The target is the acyl carrier protein of Streptomyces bohaiensis.

Target sequence: MNDQHAAATAGPSEDERAVQDWVLERLAAHLEVPVEQLPEDAVFTEVGLSSIRAVELVTEIEEQYDLELSPVLLYDHPSVLEVARRVTEARRGVAAGADG

Starting minibinder sequence: SMDFLQLAKEAREAAQNAPSAEEALDTLNRVLKALKKQYDITAVTKEELKELYKKEGSEEVRESILRHARDLGSIKIAIKRVEDAIAEVKRNN

A model of the two together, with the target as the first chain:
């Protein structure tokens, strides 16, 4: 049997899914709701994230992953999955640069 | 584009509701740092887009230059409003 895994369907990679899960937990904390009530690919404005909370979330992402990110990251990448992909890409770019 | 004036307004409201001047200043300074970082990113990107437009002349690049120019103006106003809020907290505490 040909067993299709998530990468074959253009779903999030394992690294992206780990970031997505972490960001969802932090988003839920900012919104003061159980994470189970949020879609896995929540759209920040649709779930009611304020501008100041969005800046705070970006700061938390920078600290968690030791990255430098645009403060308007969530505007340019308006969903949790899109942010997870951008963060994973940024992490890989740092590692690739070190290989020089 | 992001509403930088709304961000400044939310920061001032959060500072007014903070339990101490120290927490108010912490919130305002975090937002100020973010606004200044975004100003610098936006300014650099705008200059890069101007050079690209000279070489390629696309309508999409021209529109992006205009959006960045508008954003720089809004960020500058937002920065001033947050700086004024910081000064107010310091004067009153």
């Amino acid at each position: 049997m040909n067993d299709q895994h998530a990468a074959a369907t253009a779903g999030p990679s394992e690294d992206e899914r780990a970031v997505q899960d972490w960001v969802l937990e932090r988003l839920a904390a900012h919104l003061e709701v159980p994470v189970e009530q949020l879609p896995e690919d929540a759209v920040f404005t649709e779930v009611g994230l304020s501008s100041i909370r969005a800046v705070e979330l970006v700061t938390e992402i920078e600290e968690q992953y030791d990255l430098e990110l645009s403060p308007v990251l969530l505007y340019d990448h308006p969903s949790v999955l899109e942010v997870a992909r951008r963060v994973t890409e940024a992490r890989r770019g740092v590692a690739a640069g070190a290989d020089g | 584009s992001m509403d930088f004036l709304q961000l400044a307004k939310e920061a001032r409201e959060a500072a007014q509701n903070a339990p101490s001047a120290e927490e108010a200043l912490d919130t305002l300074n975090r937002v100020l740092k973010a606004l200044k970082k975004q100003y610098d990113i936006t300014a650099v990107t705008k200059e890069e887009l101007k050079e690209l437009y000279k070489k390629e002349g696309s309508e999409e690049v021209r529109e992006s230059i205009l959006r960045h120019a508008r954003d720089l103006g809004s960020i500058k106003i937002a920065i001033k409003r947050v700086e004024d809020a910081i000064a107010e907290v310091k004067r009153n505490n």

All structures and binding effects described here are computed predictions, not measurements.

## Design 1

What does M2F, in the binder's opening loop, do to the starting design?

It is predicted to improve binding greatly. Met2 rests against the target's Val72, while Phe2 keeps that contact and also reaches the target's Tyr75. A rigid aromatic ring probably covers this nonpolar patch better than a flexible chain does. This design becomes the reference, the best so far and the base for further mutations.

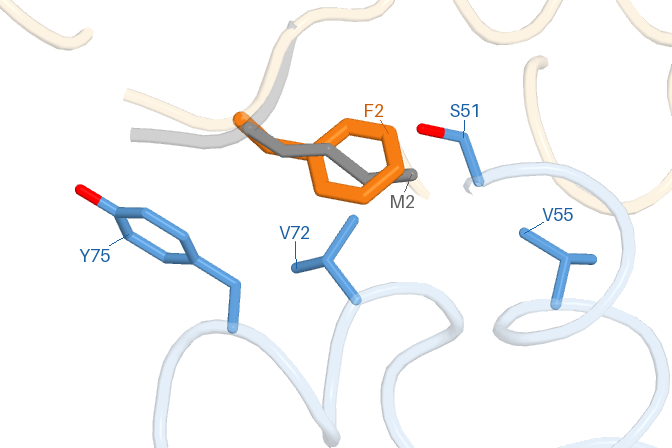
M2F, with the old side chain in gray, the new one in orange, and target Ser51, Val55, Val72 and Tyr75 in blue. In every panel, a dashed line is a polar contact in that particular model; the text goes by what most predictions agree on, which may be fewer bonds.

## Design 2

How does K37R, in the binder's second helix, compare with the reference?

The mutation is predicted to impair binding. Lys37 forms salt bridges with the target's Glu62 and Glu68, hydrogen-bonds to its Leu69 backbone and lies against its Pro71. Arg37 retains all but the Glu68 bridge. The charge is unchanged, so arginine's broader tip may simply fit less well. Lys37 stays.

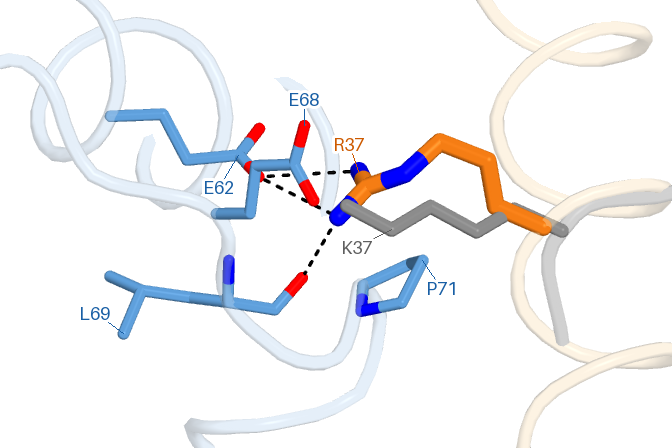
K37R beside target Glu62, Glu68, Leu69 and Pro71.

## Design 3

What happens with K37L at the same binder position?

Predicted binding is severely impaired, and the binder has no reliable placement on the target. Leucine can supply neither lysine's salt bridges nor its side-chain hydrogen bond. Together with the arginine result, this suggests that both charge and shape matter here. The reference is unchanged.

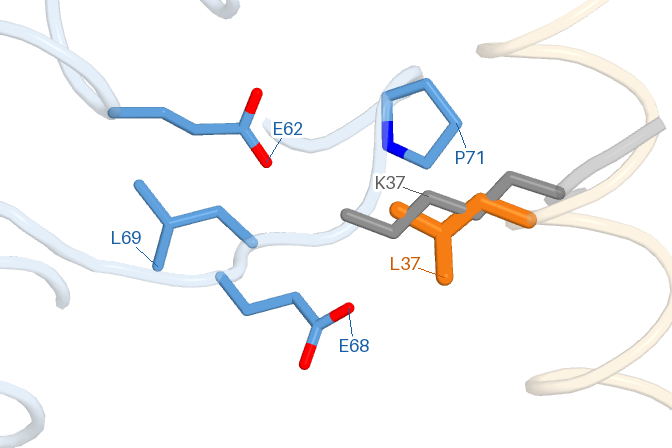
K37L with target Glu62, Glu68, Leu69 and Pro71.

## Design 4

How do F4I and E10W, in the binder's first helix, fare together?

The pair is predicted to impair binding sharply, leaving the complex uncertain, and is discarded. In the reference, Phe4 touches the target's Val72, and Glu10 hydrogen-bonds to the backbone of its Ser51 and Ile52. Tryptophan cannot accept such bonds, and isoleucine has less reach than phenylalanine. Either could be responsible.

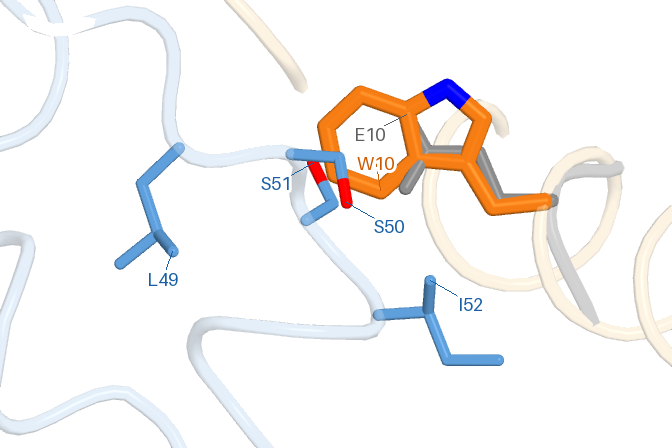
E10W on the reference pose, near target Leu49, Ser50, Ser51 and Ile52.

## Design 5

What is the effect of G57P, in a binder loop?

Predicted binding is essentially unchanged, so the mutation is not kept. Neither glycine nor proline makes lasting contact with the target. The bridge from binder Lys37 to target Glu68 disappears at no evident cost, which suggests that its loss alone does not explain the K37R result.

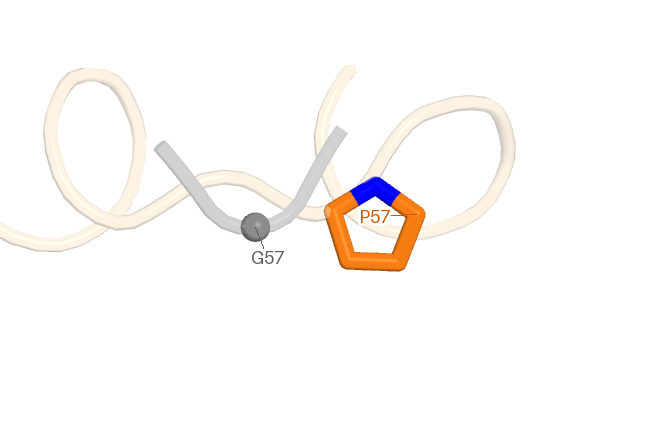
G57P, with no target residue close enough to be drawn.

## Design 6

What follows from combining F2D in the binder's opening loop with V31T in its second helix?

A large impairment of binding is predicted, with no dependable bound structure. In the reference, Phe2 covers the target's Val72 and Tyr75, and Val31 meets its Ile52. Both mutations put polar groups against nonpolar surface, a plausible cost, though their effects cannot be separated. Neither is retained.

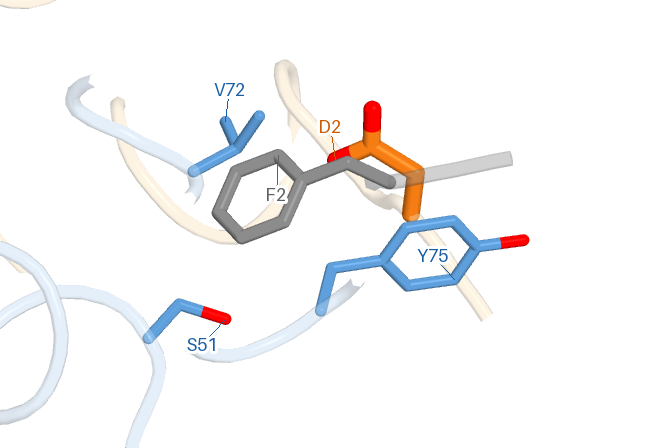
F2D on the reference pose, near target Ser51, Val72 and Tyr75.

## Design 7

How does the binder respond to L7Y in its first helix and T27I in its second?

These mutations are predicted to improve binding. Tyr7 sits against the target's Ser51, Ile52 and Val55, as Leu7 did, and its ring may cover them more fully. Thr27 only grazed the target's Ile52, and Ile27 has no persistent contact. Elsewhere, binder Phe2 gains the target's Ser51, while binder Val31 loses its Ile52. Neither mutation can be credited alone, and both enter the new reference.

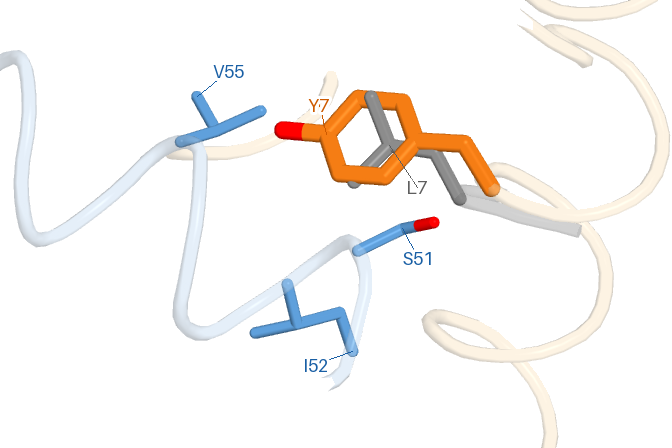
L7Y with target Ser51, Ile52 and Val55.

## Design 8

What comes of F2M, F4M, E10D and A11L, in the binder's opening loop and first helix?

The set is predicted to impair binding heavily, and no convincing complex emerges. The methionines remove the rings that lie on the target's Val72. Aspartate may be too short for Glu10's backbone hydrogen bonds, and leucine adds bulk where Ala11 just brushes the target's Ile52. The cause could lie with any of them, and the reference stands.

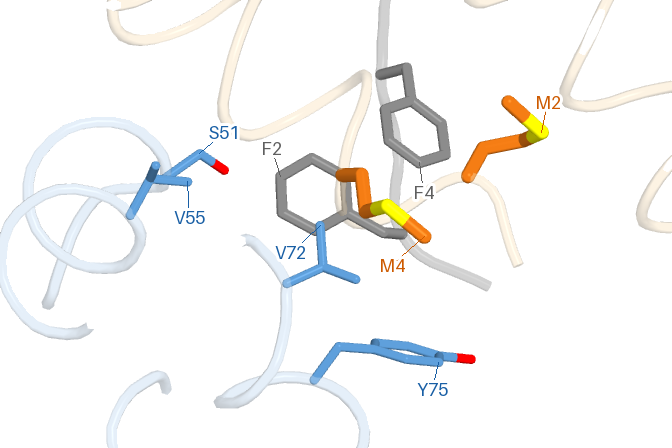
F2M and F4M on the reference pose, near target Ser51, Val55, Val72 and Tyr75.

## Design 9

What does S1W do at the binder's N-terminus?

It is predicted to impair binding. Trp1 keeps Ser1's backbone hydrogen bond to the target's Tyr75 and adds packing against that residue, while binder Phe2 gains the target's Val55. These contacts do not explain the result, and they show that touching more of the target need not help. Ser1 remains.

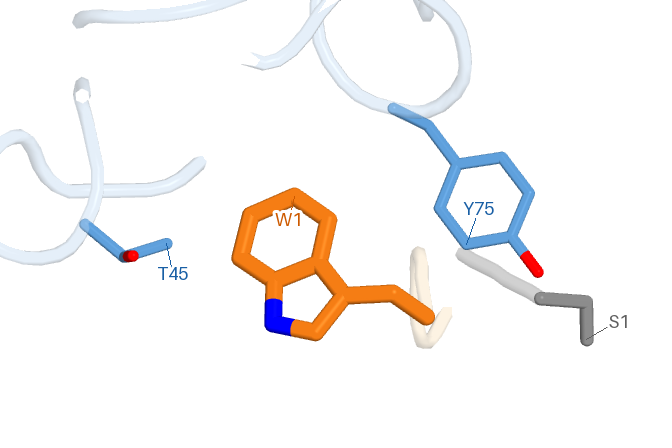
S1W beside target Thr45 and Tyr75.

## Design 10

How does F2N, in the binder's opening loop, measure up?

Binding is predicted to be strongly impaired, and the binder's position becomes uncertain. Phe2 spans the target's Ser51, Val72 and Tyr75, a largely nonpolar surface that a small, polar asparagine is unlikely to cover well. Because this mutation is made alone, it shows that the prediction depends on position 2. Phe2 is kept.

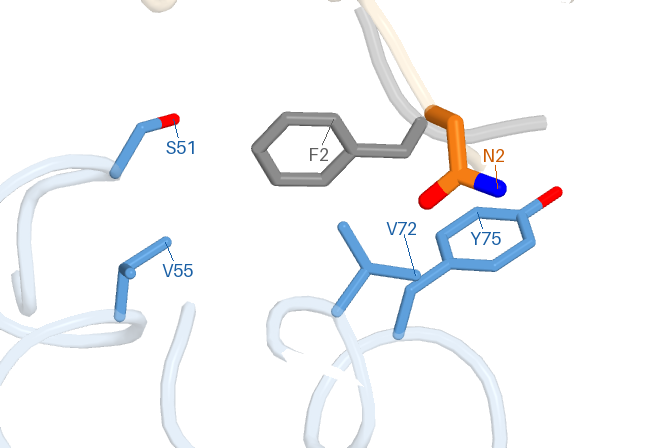
F2N on the reference pose, near target Ser51, Val55, Val72 and Tyr75.

## Design 11

What is the outcome of Y7G, in the binder's first helix?

The mutation is predicted to impair binding drastically, leaving no trustworthy complex. Glycine has no side chain to replace Tyr7's packing on the target's Ser51, Ile52 and Val55. It also tends to destabilize helices, so both contact and local structure may suffer. Tyr7 stays.

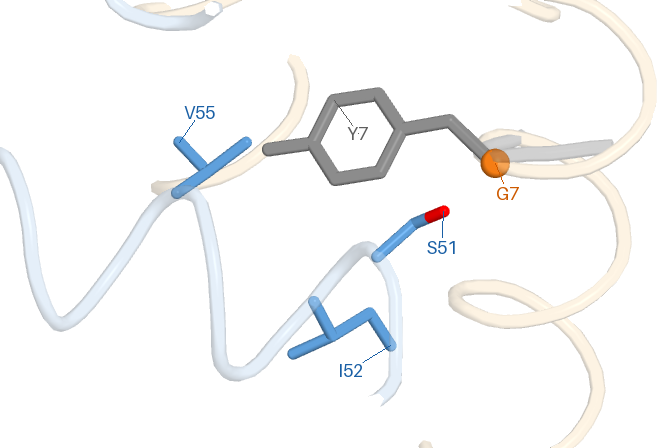
Y7G on the reference pose, near target Ser51, Ile52 and Val55.

## Design 12

What happens when Y7Q, E10D and A14V in the binder's first helix accompany R30K in its second?

Together they are predicted to impair binding greatly, with no clear docking position, and all are dropped. Tyr7, Glu10 and, marginally, Ala14 meet the target's Ile52 in the reference, while Arg30 forms a salt bridge with its Glu56. Losing the ring and shortening the acid could disrupt the fit around Ile52, but no single cause is isolated.

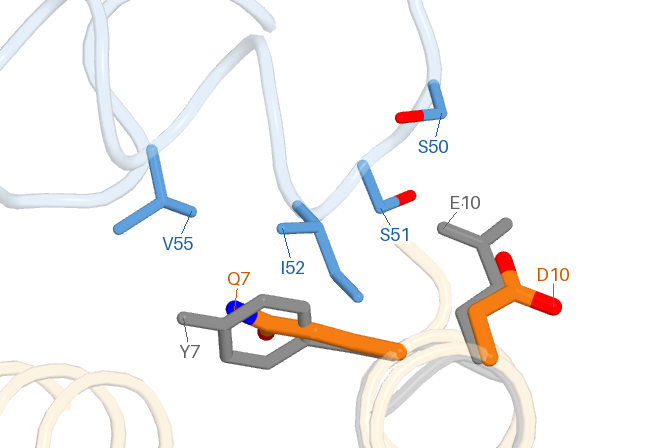
Y7Q and E10D on the reference pose, near target Ser50, Ser51, Ile52 and Val55.

## Design 13

How does the binder fare with F2H in its opening loop, F4Y and E10R in its first helix, and Q38L in its second?

Predicted binding is badly impaired, and the complex cannot be modelled with confidence. Both phenylalanines beside the target's Val72 become more polar, and arginine reverses Glu10's charge next to the target's backbone. Leucine cannot reproduce Gln38's hydrogen bond to the target's Ser70. Any of these might contribute, and the reference holds.

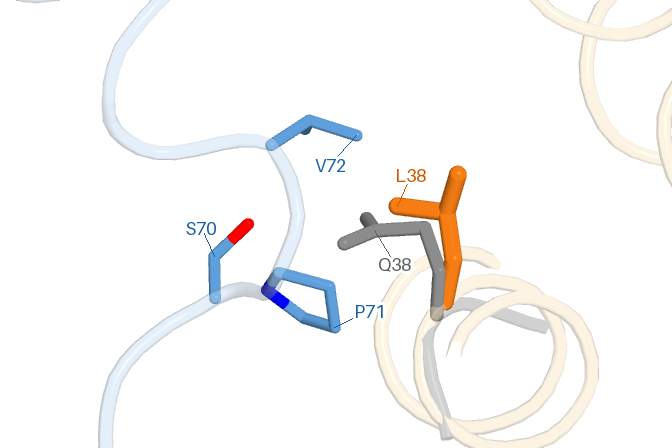
Q38L on the reference pose, near target Ser70, Pro71 and Val72.

## Design 14

What does F2M alone do in the binder's opening loop?

Restoring the original methionine is predicted to impair binding severely, leaving no settled placement. Methionine is nonpolar, so hydrophobicity alone seems insufficient to replace Phe2 against the target's Ser51, Val72 and Tyr75. The ring's shape probably matters. This mutation could by itself account for Design 8, and Phe2 remains.

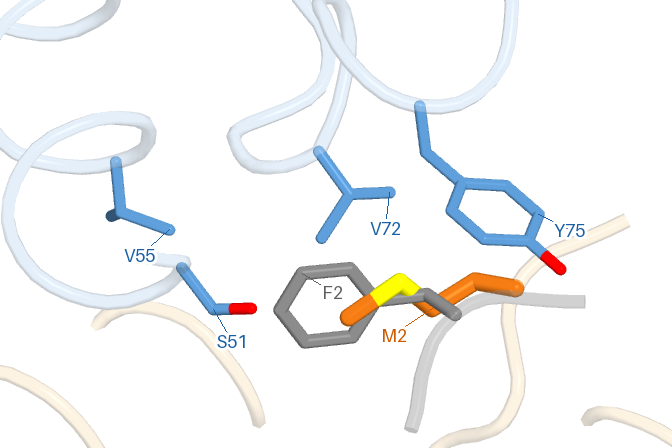
F2M with target Ser51, Val55, Val72 and Tyr75.

## Design 15

What results from F4Y in the binder's first helix, V31S in its second, and V61I and L66E in its third?

The combination is predicted to improve binding and becomes the reference. Tyr4 preserves Phe4's contact with the target's Val72. Ser31 lightly brushes the target's Ile52, whereas Val31 had no stable contact. Positions 61 and 66 make no lasting target contact before or after. These small differences neither explain the gain nor single out a mutation.

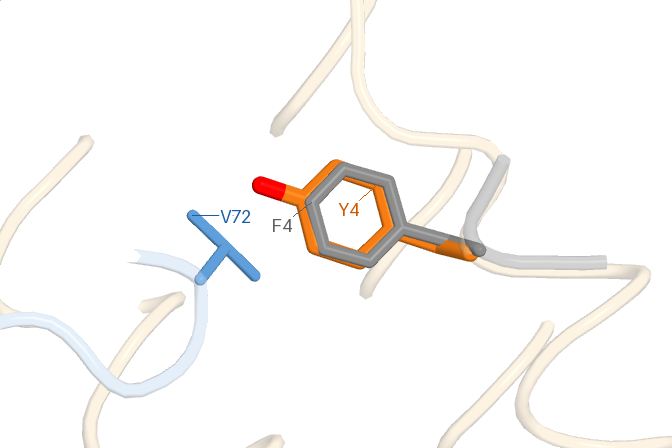
F4Y beside target Val72.

## Design 16

How do F2M in the binder's opening loop and I41D in its second helix compare with the reference?

The pair is predicted to impair binding markedly, with no credible bound arrangement. Phe2's ring is lost, and a charged aspartate replaces Ile41, which rested on the target's Ser70. F2M was already very costly alone, so little can be concluded about I41D. Neither is carried forward.

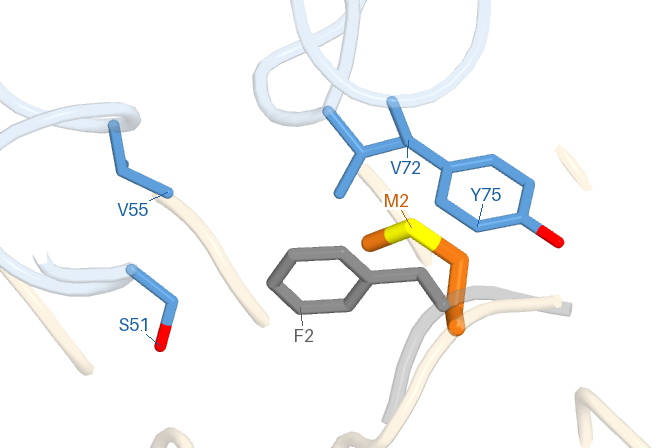
F2M on the reference pose, near target Ser51, Val55, Val72 and Tyr75.

## Design 17

What is the effect of I41V, in the binder's second helix?

This mutation is predicted to impair binding greatly. Valine, one carbon smaller, no longer holds Ile41's contact with the target's Ser70, and binder Lys37 loses its bridge to the target's Glu68. That bridge seemed dispensable in Design 5, so the shorter reach at position 41 is the likelier cause. Ile41 stays.

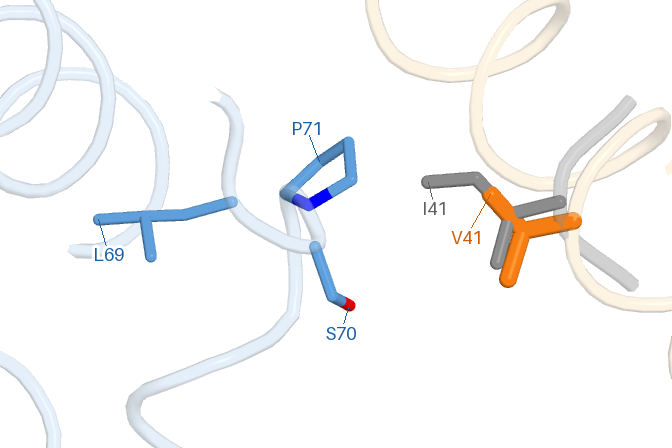
I41V with target Leu69, Ser70 and Pro71.

## Design 18

How does S1Y fare at the binder's N-terminus?

Binding is predicted to be impaired, so Ser1 is retained. Tyr1 loses the backbone hydrogen bond to the target's Tyr75 and makes no consistent contact in its place. Tryptophan kept that bond and also did worse, so aromatic bulk itself may be unwelcome here.

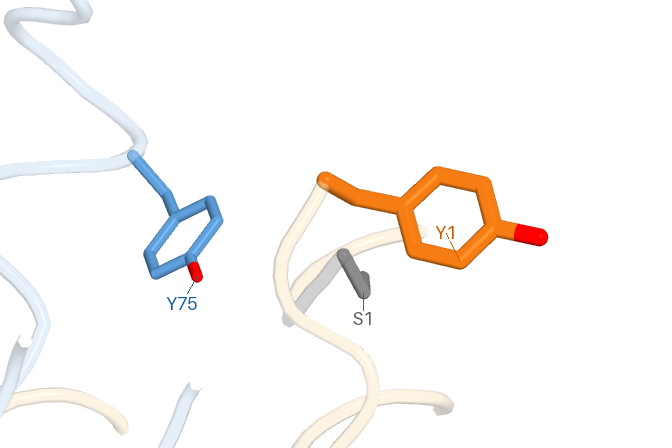
S1Y beside target Tyr75.

## What the predictions favor

Design 15 is the best overall, carrying M2F, F4Y, L7Y, T27I, V31S, V61I and L66E. It has a confidently modelled interface and is predicted to bind far better than the starting design.

Final sequence: SFDYLQYAKEAREAAQNAPSAEEALDILNRSLKALKKQYDITAVTKEELKELYKKEGSEEIRESIERHARDLGSIKIAIKRVEDAIAEVKRNN

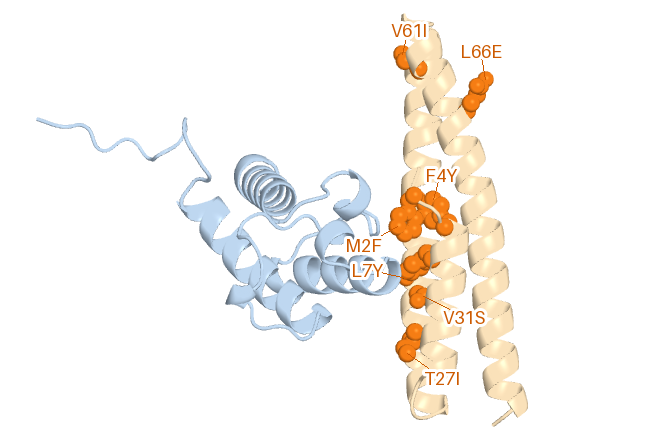
The final complex, with the target in pale blue, the binder in pale orange and side chains that differ from the start as orange spheres.

The predictions favor aromatic cover for the target's nonpolar surface. The clearest case is binder Phe2 against target Ser51, Val72 and Tyr75. Beside it, binder Tyr4 meets target Val72, and binder Tyr7 lies on target Ser51, Ile52 and Val55, although both tyrosines arrived with other mutations.

On the binder's second helix, they favor lysine at position 37, facing target Glu62, Glu68 and the Leu69 backbone, and isoleucine at 41, long enough to reach target Ser70. The final model also keeps binder Glu10 accepting hydrogen bonds from the target's Ser51 and Ile52 backbone, binder Arg30 paired with target Glu56, binder Ala34 against target Pro71, and binder Gln38 bonded to target Ser70. None of these last four is tested alone.

The predictions argue against methionine or a small polar residue at binder position 2, glycine at 7, arginine or leucine at 37, valine at 41, and a bulky aromatic in place of Ser1.